# Fitting a minibinder to a bacterial winged helix-turn-helix protein

How do you grip a surface on which acids, bases and nonpolar groups sit side by side? Every polar group that gives up water needs a new partner, and a charge that suits one patch may repel the next. This is the problem that our target, a bacterial winged helix-turn-helix DNA-binding protein, poses to a 69-residue minibinder. Every structure and binding verdict here comes from computation, not from experiment.

Target sequence: MKCAKCGTTLNGDVYHHAGMELCEDCYLDIVAAPKPCDPWAVHTAKSLTKQKPVLTPIQEKILKLIKERGPVTAEEICNELGITETDFRTNFAALRHMELARACKQGDRVCYTLFDSAS

Starting binder: SPPITRAEVIRMIRKYRYYSFYIRRYLRRARRAKSEREFREVVREIVERYKNDYDFYGLVKIAERYLRQ

Co-folded model of the target and the binder:
């Protein structure tokens, strides 16, 4: 049996989506992939593919703080925005996944900075 | 220490598939590489993309070790 999307051989780990039998990678690409926030933008067959990431208001605040003051710790972000560490971790996962922000190490401290930062 | 295999590198890449949207693409390219040269190119791109990314420290370390052998 082969994945309906990529053609790789399925060896017992079969995922079902929209009537398709998929490998894990193709299934996760469909169900776990974040999309830009503007699905209503005029769509053309051309290369109009520069879309902004879809961020919640709190994710936007986190990213803005990182842009303005990075590298910053989770504690600094939480204190500034008035959110819990759990709220930070949940919302940062989206920024991490989209490669807008990342962790870096400064001495013994884990800090957060823009993905493309040189540090 | 024993040499790191392509299969071991691929399994490590797969462990990080939920960290970044791009890891799944690297995983597919690594699985489909037709030659050692193509495989090493994927691994080298992973190192370059994540060398300063502490979230990927383990993947970068095994990738760098693979490239040195």
């Amino acid at each position: 049996m082969k994945c309906a999307k990529c053609g790789t051989t399925l060896n017992g780990d079969v995922y079902h989506h929209a009537g398709m039998e998929l490998c894990e990678d193709c299934y996760l690409d469909i169900v776990a992939a974040p999309k830009p926030c503007d699905p209503w933008a005029v769509h053309t067959a051309k290369s109009l593919t520069k879309q902004k990431p879809v961020l919640t208001p709190i994710q936007e605040k986190i990213l803005k703080l990182i842009k303005e003051r990075g590298p910053v710790t989770a504690e600094e972000i939480c204190n500034e925005l008035g959110i819990t560490e759990t709220d930070f971790r949940t919302n940062f996962a989206a920024l991490r996944h989209m490669e807008l922000a990342r962790a870096c190490k400064q001495g013994d401290r884990v800090c957060y900075t823009l993905f493309d930062s040189a540090s | 220490s024993p040499p790191i295999t392509r299969a071991e590198v691929i399994r490590m890449i797969r462990k990080y598939r939920y960290y970044s949207f791009y890891i799944r693409r690297y995983l597919r390219r690594a699985r489909r590489a037709k030659s050692e040269r193509e495989f090493r190119e994927v691994v080298r791109e992973i190192v370059e993309r994540y060398k300063n990314d502490y979230d990927f420290y383990g993947l970068v370390k095994i990738a760098e070790r693979y490239l040195r052998q």

Each variant is built on the working design, the best so far, and compared with it. Replacements are always in the binder.

## p.Phe21Ile and p.Asp55Tyr

Two loop residues come first. Phe21 rests against target His97, their backbones hydrogen-bonded, while Asp55 forms a salt bridge with target Arg96. What happens with isoleucine and tyrosine in their places?

The pair is predicted to impair binding, so we keep the starting design. No reliable placement emerges. Tyrosine cannot supply aspartate's charge, but either replacement could be responsible.

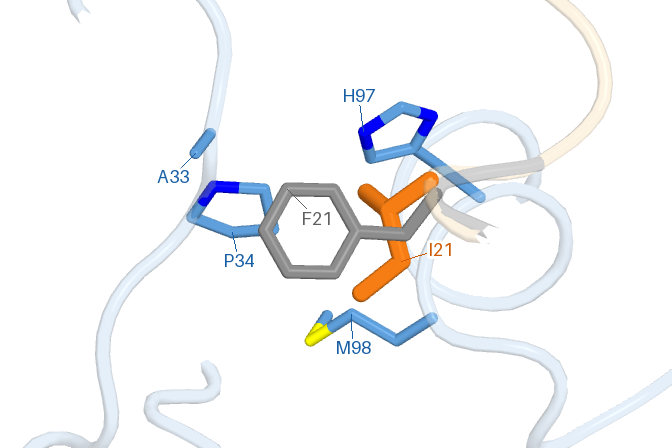
p.Phe21Ile overlaid on the earlier pose, with the old side chain gray, the new one orange, and target Ala33, Pro34, His97 and Met98 blue. Dashes in these pictures mark polar contacts in a single prediction; the text follows the consensus of the predictions, so the two can differ.

## p.Ile10Leu and p.Asn52Arg

Ile10, in helix 1, has no lasting target contact. Loop residue Asn52 makes a backbone hydrogen bond to target Arg102. How does one arginine fare beside another?

The modelled interaction gets much stronger, and this becomes the working design. Arg52 keeps the bond and adds one to the backbone of target Ser117. Binder Tyr19 and Asp53 gain bonds to the backbones of target His97 and Ala103, although Asp53 loses its salt bridge. The new bonds plausibly outweigh the repulsion, but neither replacement is tested alone.

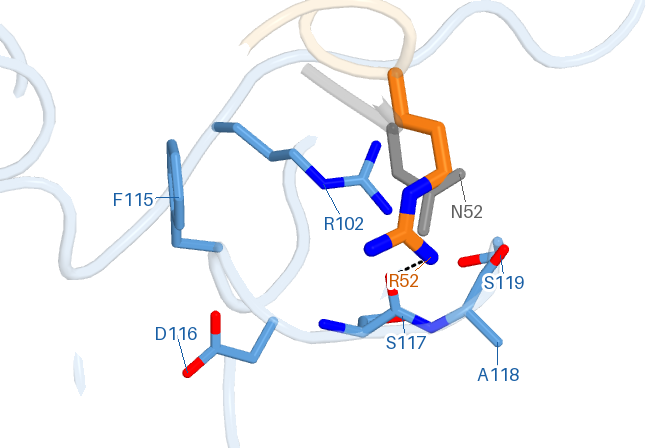
p.Asn52Arg beside target Arg102 and Phe115 through Ser119.

## p.Tyr22Gln, p.Arg31Asn and p.Tyr50Lys

In helix 2, Tyr22 touches target Lys46 and Glu99, and Arg31 pairs with target Asp25. Tyr50, in helix 3, hydrogen-bonds to target Glu99 and leans on Phe115. What follows from these polar replacements?

The modelled interface deteriorates, and the variant is dropped. Lys50 forms a salt bridge with target Glu99, but binder Ser20 lets go of that acid and Asn31 finds no partner. The new ion pair apparently cannot repay the losses.

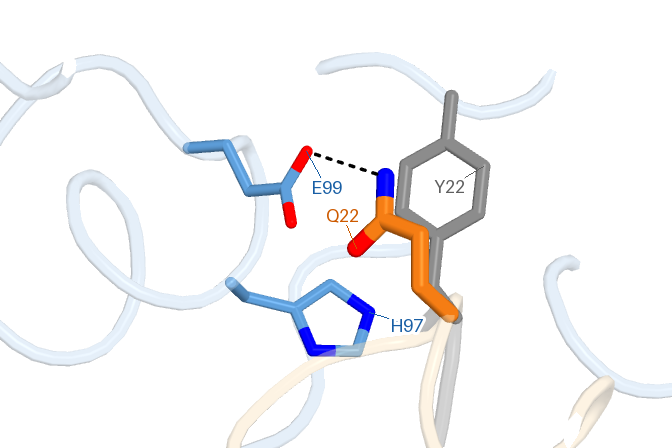
p.Tyr22Gln near target His97 and Glu99, with the old binder overlaid on the new pose.

## p.Tyr54Ala and p.Phe56Ala

Loop residue Tyr54 lies across target strand residues Ala103, Cys104, Lys105 and Val110, while Phe56 meets target Arg96. What does trimming both rings do?

By the model, this variant is less likely to bind. Ala54 retains the backbone bond to target Ala103 but reaches neither Lys105 nor Val110, and Ala56 loses contact. The rings probably supply useful buried surface, and both stay.

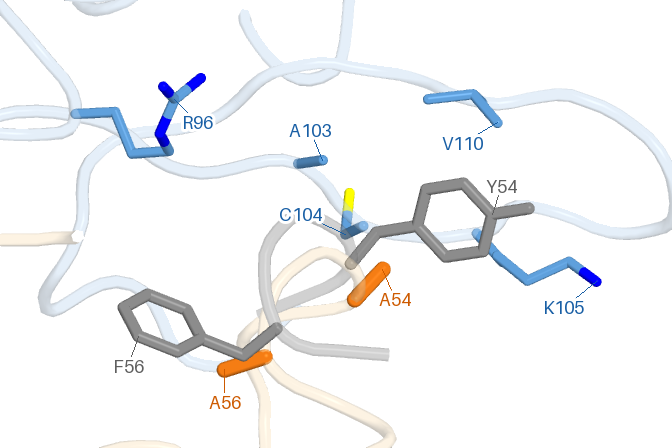
p.Tyr54Ala and p.Phe56Ala with target Arg96, Ala103, Cys104, Lys105 and Val110.

## p.Tyr19Leu, p.Phe21Pro and p.Tyr22Met

Where helix 1 turns into helix 2, Tyr19 and Phe21 bond backbone to backbone with target His97, and Tyr22 touches target Lys46 and Glu99. How does this corner respond to nonaromatic residues?

The replacements are predicted to destabilize the complex greatly and are discarded. The model finds no dependable arrangement. Proline, which restricts the backbone and lacks an amide hydrogen, is a reasonable suspect, though three rings also disappear.

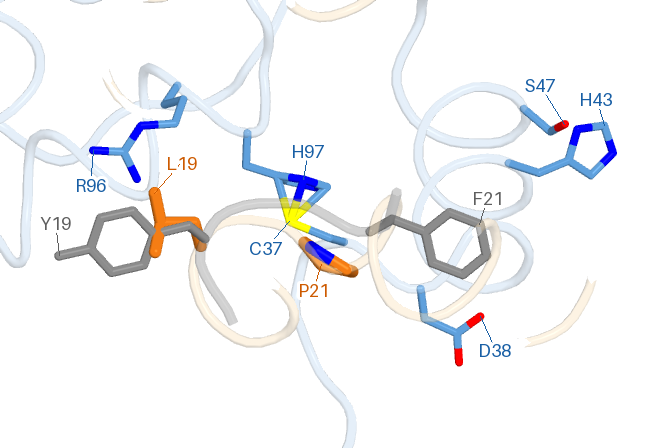
p.Phe21Pro and p.Tyr19Leu with target residues including His43, Arg96 and His97.

## p.Ser20Thr, p.Arg31Ala and p.Tyr50Phe

Loop residue Ser20 and helical Tyr50 both hydrogen-bond to target Glu99, and Arg31 pairs with target Asp25. What do an added methyl, a removed charge and a removed hydroxyl amount to?

The modelled interaction gets far weaker, so the working design stands. The binder shifts: Thr20 only grazes target Ala93 and Arg96, Ala31 and Phe50 lack steady contacts, and the backbone pairing with target His97 disappears. Even similar side chains may upset the geometry around Glu99.

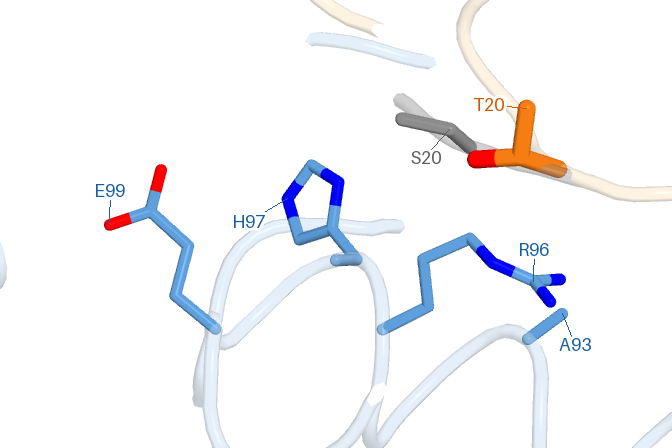
p.Ser20Thr among target Ala93, Arg96, His97 and Glu99.

## p.Arg14Tyr, p.Lys15Glu and p.Phe21Tyr

In helix 1, Arg14 pairs with target Glu24 and Lys15 has no regular partner. Phe21 holds the backbone of target His97. What comes of less positive charge and two new tyrosines?

The combination is predicted to improve binding and is carried forward. In a shifted pose, Tyr14 gives up the salt bridge, Glu15 meets target Pro36, and Tyr21 keeps the backbone bond. Binder Tyr18 now settles against target Ala41 and Val42, so the gain may reflect the overall fit.

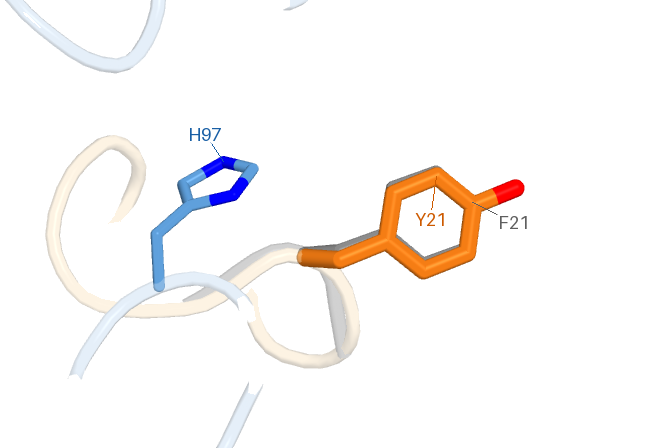
p.Phe21Tyr beside target His97, with the old binder overlaid on the new pose.

## p.Ser1Phe and p.Glu15Asp

Terminal Ser1 now hydrogen-bonds to target Asp25, and Glu15 lies against target Pro36. Suppose the first grows and the second shortens: which way does the prediction move?

The modelled interaction weakens, and neither replacement is kept. Phe1 has no stable contact, and Asp15 merely brushes target Ala33 through Lys35. As the binder moves, its Arg65 and Arg68 lose salt bridges to target Asp25 and Glu24, which may contribute.

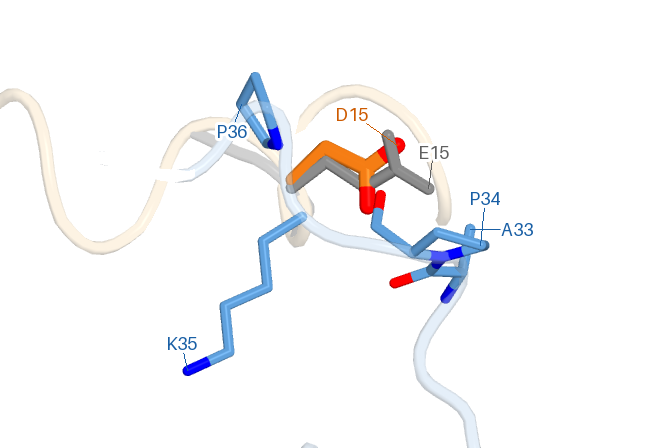
p.Glu15Asp near target Ala33 through Pro36, with the old binder overlaid on the new pose.

## p.Tyr22Arg, p.Arg24Glu and p.Arg25Glu

In helix 2, Tyr22 touches target Glu99, while binder Arg24 and Arg25 currently have no steady partners. What does rearranging the charges here do?

The modelled interface improves, giving a new working design. Arg22 keeps the packing and adds a salt bridge to target Glu99, while binder Tyr21 gains contact with target Met98 and Glu99. That ion pair is an appealing explanation, although the new glutamates, which make no lasting contact, could act through overall charge.

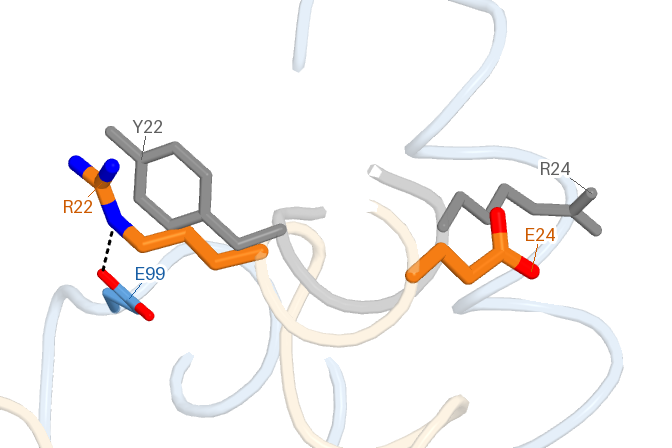
p.Tyr22Arg and p.Arg24Glu with target Glu99.

## p.Arg52Leu, p.Asp55Asn and p.Gly58Glu

Arg52 bonds to target Arg102 and Ser117, Asp55 pairs with target Arg96, and Gly58 in helix 4 skims target Ala32. What if those two loop residues turn neutral and the glycine acidic?

The model makes binding far less likely, and the variant is set aside. With no trustworthy pose, we can only suspect lost polar bonds or crowding at position 58.

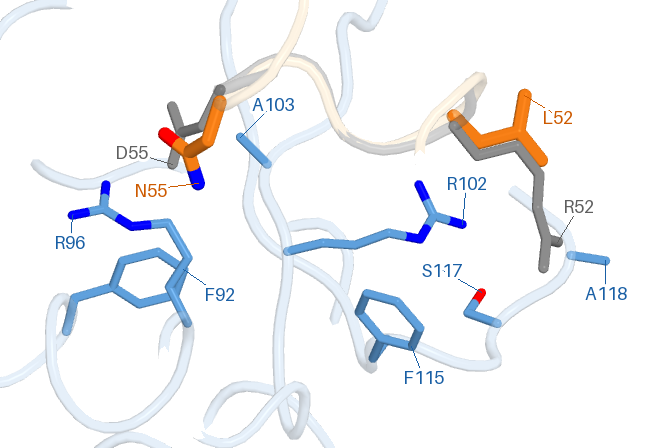
p.Arg52Leu and p.Asp55Asn overlaid on the earlier pose, near target Arg96, Arg102 and Ser117.

## p.Ser1Pro and p.Tyr21Arg

Ser1 has no steady partner in this working design. Tyr21 bonds to target His97 and spreads over His97, Met98 and Glu99. How does another arginine do near that acid?

This variant is predicted to destabilize the complex and is not retained. Pro1 stays free, and Arg21 makes only glancing contact with target Thr49 and His97, forming no salt bridge. A ring seems to fit here better than a flexible cation.

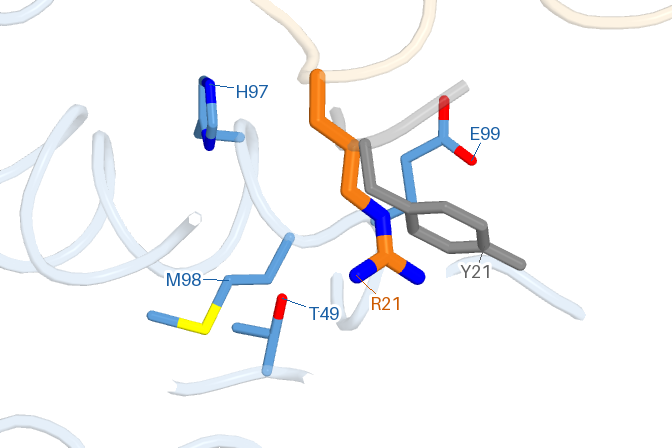
p.Tyr21Arg with target Thr49, His97, Met98 and Glu99.

## p.Tyr19Arg, p.Tyr54Asp and p.Ile62Arg

Tyr19 leans on target Arg96, Tyr54 covers the target's strand surface, and Ile62 in helix 4 grazes target Leu28. What happens when all three become charged?

The modelled interface deteriorates sharply, so none stays. Arg62 gains a salt bridge to target Asp29, but Arg19 loses the packing against target Arg96 and Asp54 misses target Val110. Both keep their backbone bonds, suggesting that the rings themselves matter.

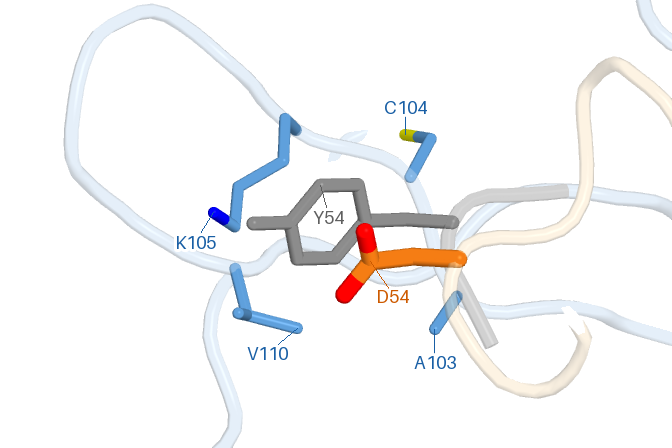
p.Tyr54Asp against target Ala103, Cys104, Lys105 and Val110.

## p.Ser20Phe, p.Arg49Asn and p.Arg65Ile

Ser20 hydrogen-bonds to target Glu99, Arg49 in helix 3 pairs with the same acid, and Arg65 in helix 4 pairs with target Glu24. How do these neutral replacements fare?

They are predicted to impair binding severely and are left behind. The binder cannot be placed with confidence. Bulk at position 20 and the removal of two cations are both plausible causes.

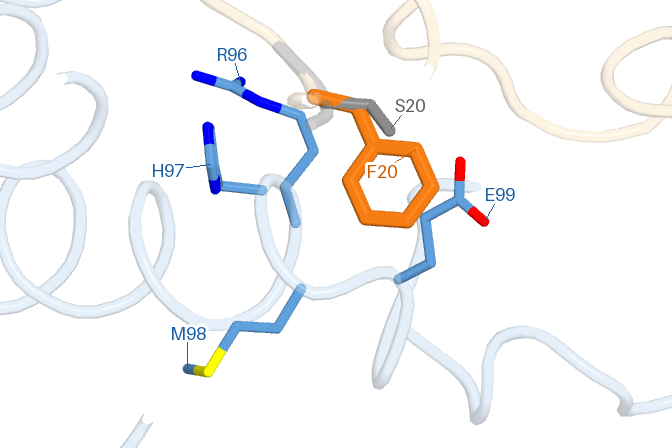
p.Ser20Phe overlaid on the earlier pose, beside target Arg96 through Glu99.

## p.Ser1Leu, p.Tyr16Gln and p.Ile62Pro

Neither Ser1 nor Tyr16, in helix 1, holds the target, and Ile62 only just reaches target Leu28. What should we expect at such positions?

The modelled interaction becomes much weaker, and the working design is unchanged. The pose moves, and binder Asp53 loses its bond to target Ala103. Direct contacts explain little here; proline may disrupt helix 4.

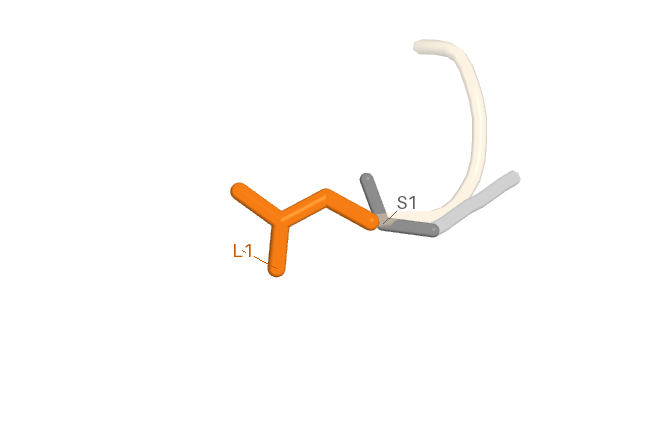
p.Ser1Leu, with the old binder overlaid on the new pose and no target residue near enough to draw.

## p.Glu15Lys and p.Ser20Arg

Glu15 now rests on target Pro34, and Ser20 bonds to target Glu99. What does positive charge at both sites bring?

By the model, the variant is much less likely to bind, and we drop it. Lys15 still touches target Pro34, and Arg20 bonds to the backbones of target Arg96 and Ala101. Yet the hydrogen bond to target Glu99 goes, as does binder Asp53's bond to target Ala103. Perhaps the long side chain disturbs a close fit.

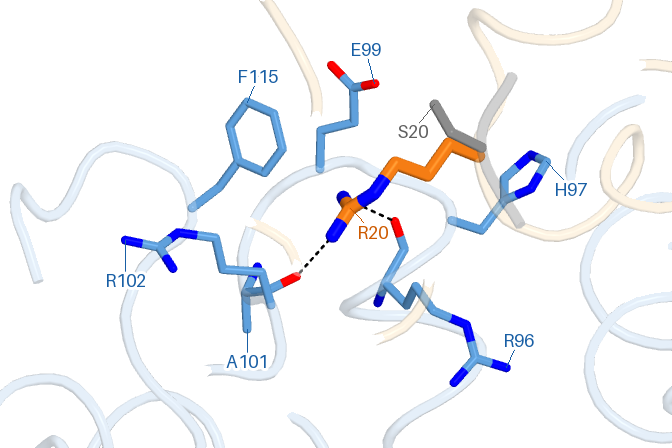
p.Ser20Arg among target residues including Arg96, Glu99, Ala101 and Phe115.

## p.Ser20His, p.Tyr21Leu and p.Tyr57Leu

Ser20 and Tyr21 engage target His97 through Glu99, while Tyr57 in helix 4 brushes target Val31. How do a histidine and two leucines compare?

They are predicted to destabilize the complex substantially and are not adopted. His20 does bond to target Glu99, and Leu57 sits against target Val31. However, Leu21 leaves target Met98 and Glu99 for Thr49, and binder Tyr19 loses its backbone pairing with target His97. Preserving one hydrogen bond is apparently insufficient when its surroundings rearrange.

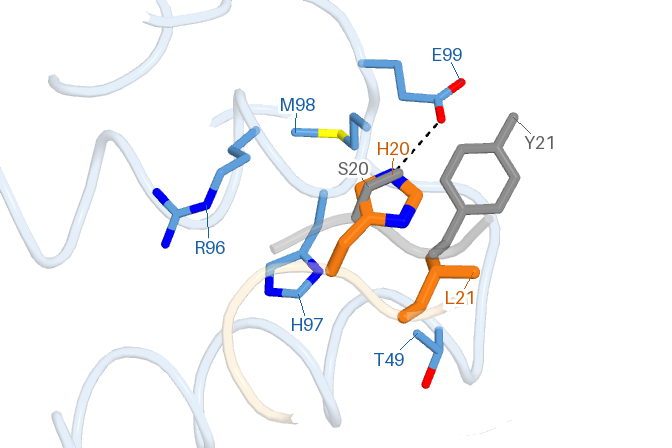
p.Tyr21Leu and p.Ser20His with target Thr49 and Arg96 through Glu99.

## p.Ser1Arg and p.Tyr21Glu

Ser1 is unengaged, and Tyr21 covers target His97, Met98 and Glu99. What results from a base at the terminus and an acid in the loop?

The pair is predicted to impair binding, so both original residues remain. Arg1 finds a salt bridge with target Asp29, but Glu21 keeps only a backbone bond to target His97. Since variants with arginine, leucine and glutamate here all fall short, lost ring packing is a likelier common cause than charge.

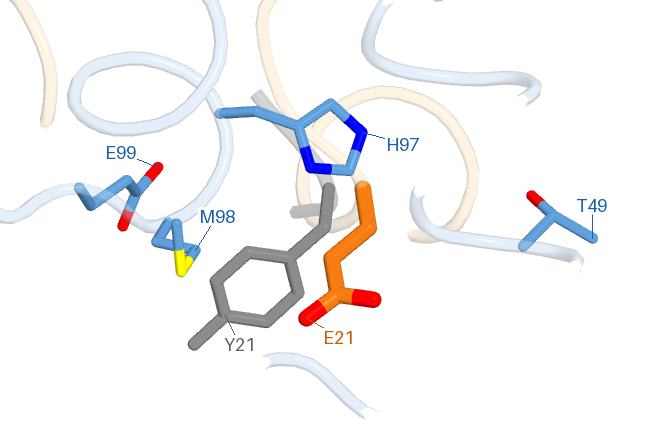
p.Tyr21Glu beside target Thr49, His97, Met98 and Glu99.

## p.Tyr50Thr and p.Ile62Val

Tyr50 bonds to target Glu99 and touches Phe115, while Ile62 skims target Leu28. Threonine keeps a hydroxyl and valine stays nonpolar, so what does shrinking them do?

The modelled interface deteriorates, and the variant is passed over. The binder shifts, and neither new residue holds the target. Threonine's hydroxyl probably lacks the reach that the ring provides.

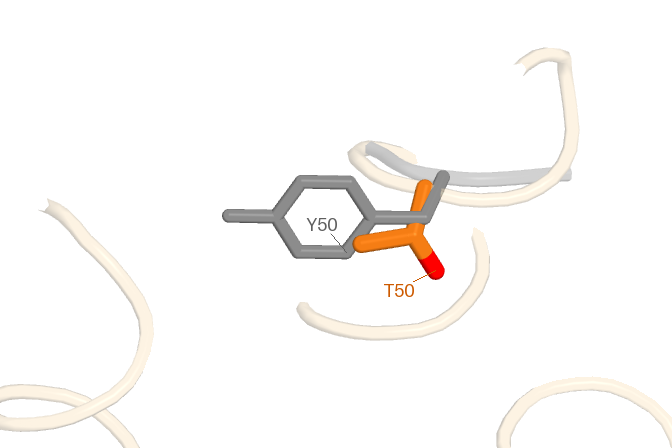
p.Tyr50Thr, with the old binder overlaid on the new pose and no target residue within drawing range.

## p.Arg49Lys and p.Arg52Asn

Arg49 pairs with target Glu99 and lies on Phe115, and Arg52 bonds to target Arg102 and Ser117. What happens when the first keeps its charge and the second returns to its starting identity?

The modelled interaction gets far weaker, and both arginines stay. Lys49 preserves its predecessor's contacts, whereas Asn52 loses the bond to target Ser117. This fits the earlier gain with Arg52, though lysine may share responsibility.

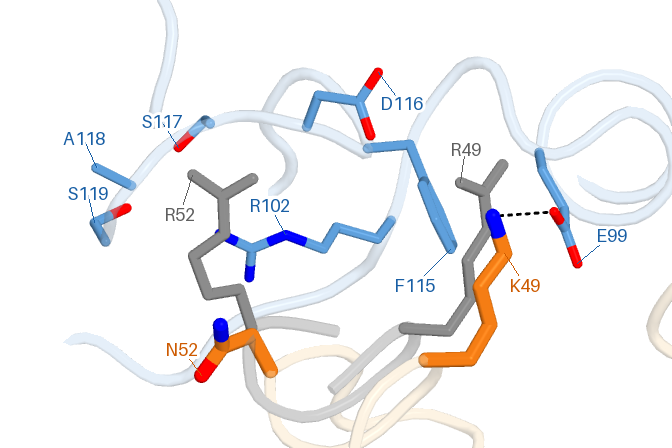
p.Arg52Asn and p.Arg49Lys with target Glu99, Arg102 and Phe115 through Ser119.

## What does this target ask of a binder?

The best design overall carries p.Ile10Leu, p.Arg14Tyr, p.Lys15Glu, p.Phe21Tyr, p.Tyr22Arg, p.Arg24Glu, p.Arg25Glu and p.Asn52Arg. By the model, it is far more likely to bind than the starting design, and its interface is predicted with confidence.

Final binder: SPPITRAEVLRMIYEYRYYSYRIEEYLRRARRAKSEREFREVVREIVERYKRDYDFYGLVKIAERYLRQ

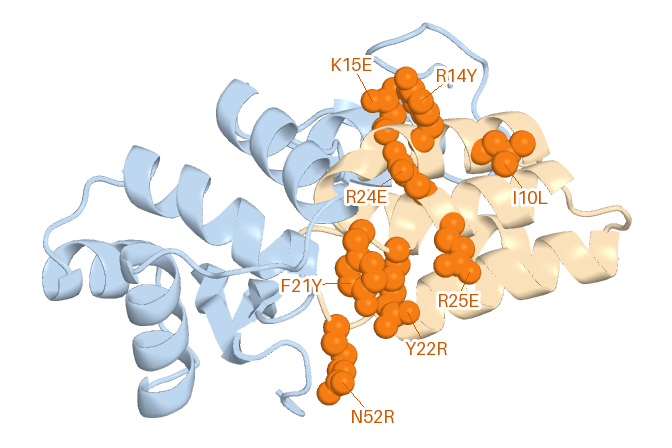
The final complex, with the target pale blue, the binder pale orange and side chains that differ from the start as orange spheres.

The predictions favor two binder segments that combine backbone hydrogen bonds with side-chain packing. In the first, Tyr19 and Tyr21 pair with the backbone of target His97 and cover its neighbors, while small, polar Ser20 and positive Arg22 engage target Glu99.

In the second, Arg49 and Tyr50 meet that same acid and target Phe115, and Arg52 reaches target Ser117. Aromatic Tyr54 lies along the target's strand surface, and acidic Asp55 and aromatic Phe56 hold target Arg96. Outside these segments, binder Tyr18 rests on target Val42 and Ala45, and binder Arg65 pairs with target Glu24.

The predictions disfavor enlarging binder position 20, removing the rings at 19, 21, 50, 54 or 56, giving up Arg52 or Asp55, and putting proline at 21 or 62. Because replacements always come in groups, these preferences are inferences. Taken together, the models favor new contacts that leave both segments' existing bonds and packing largely intact.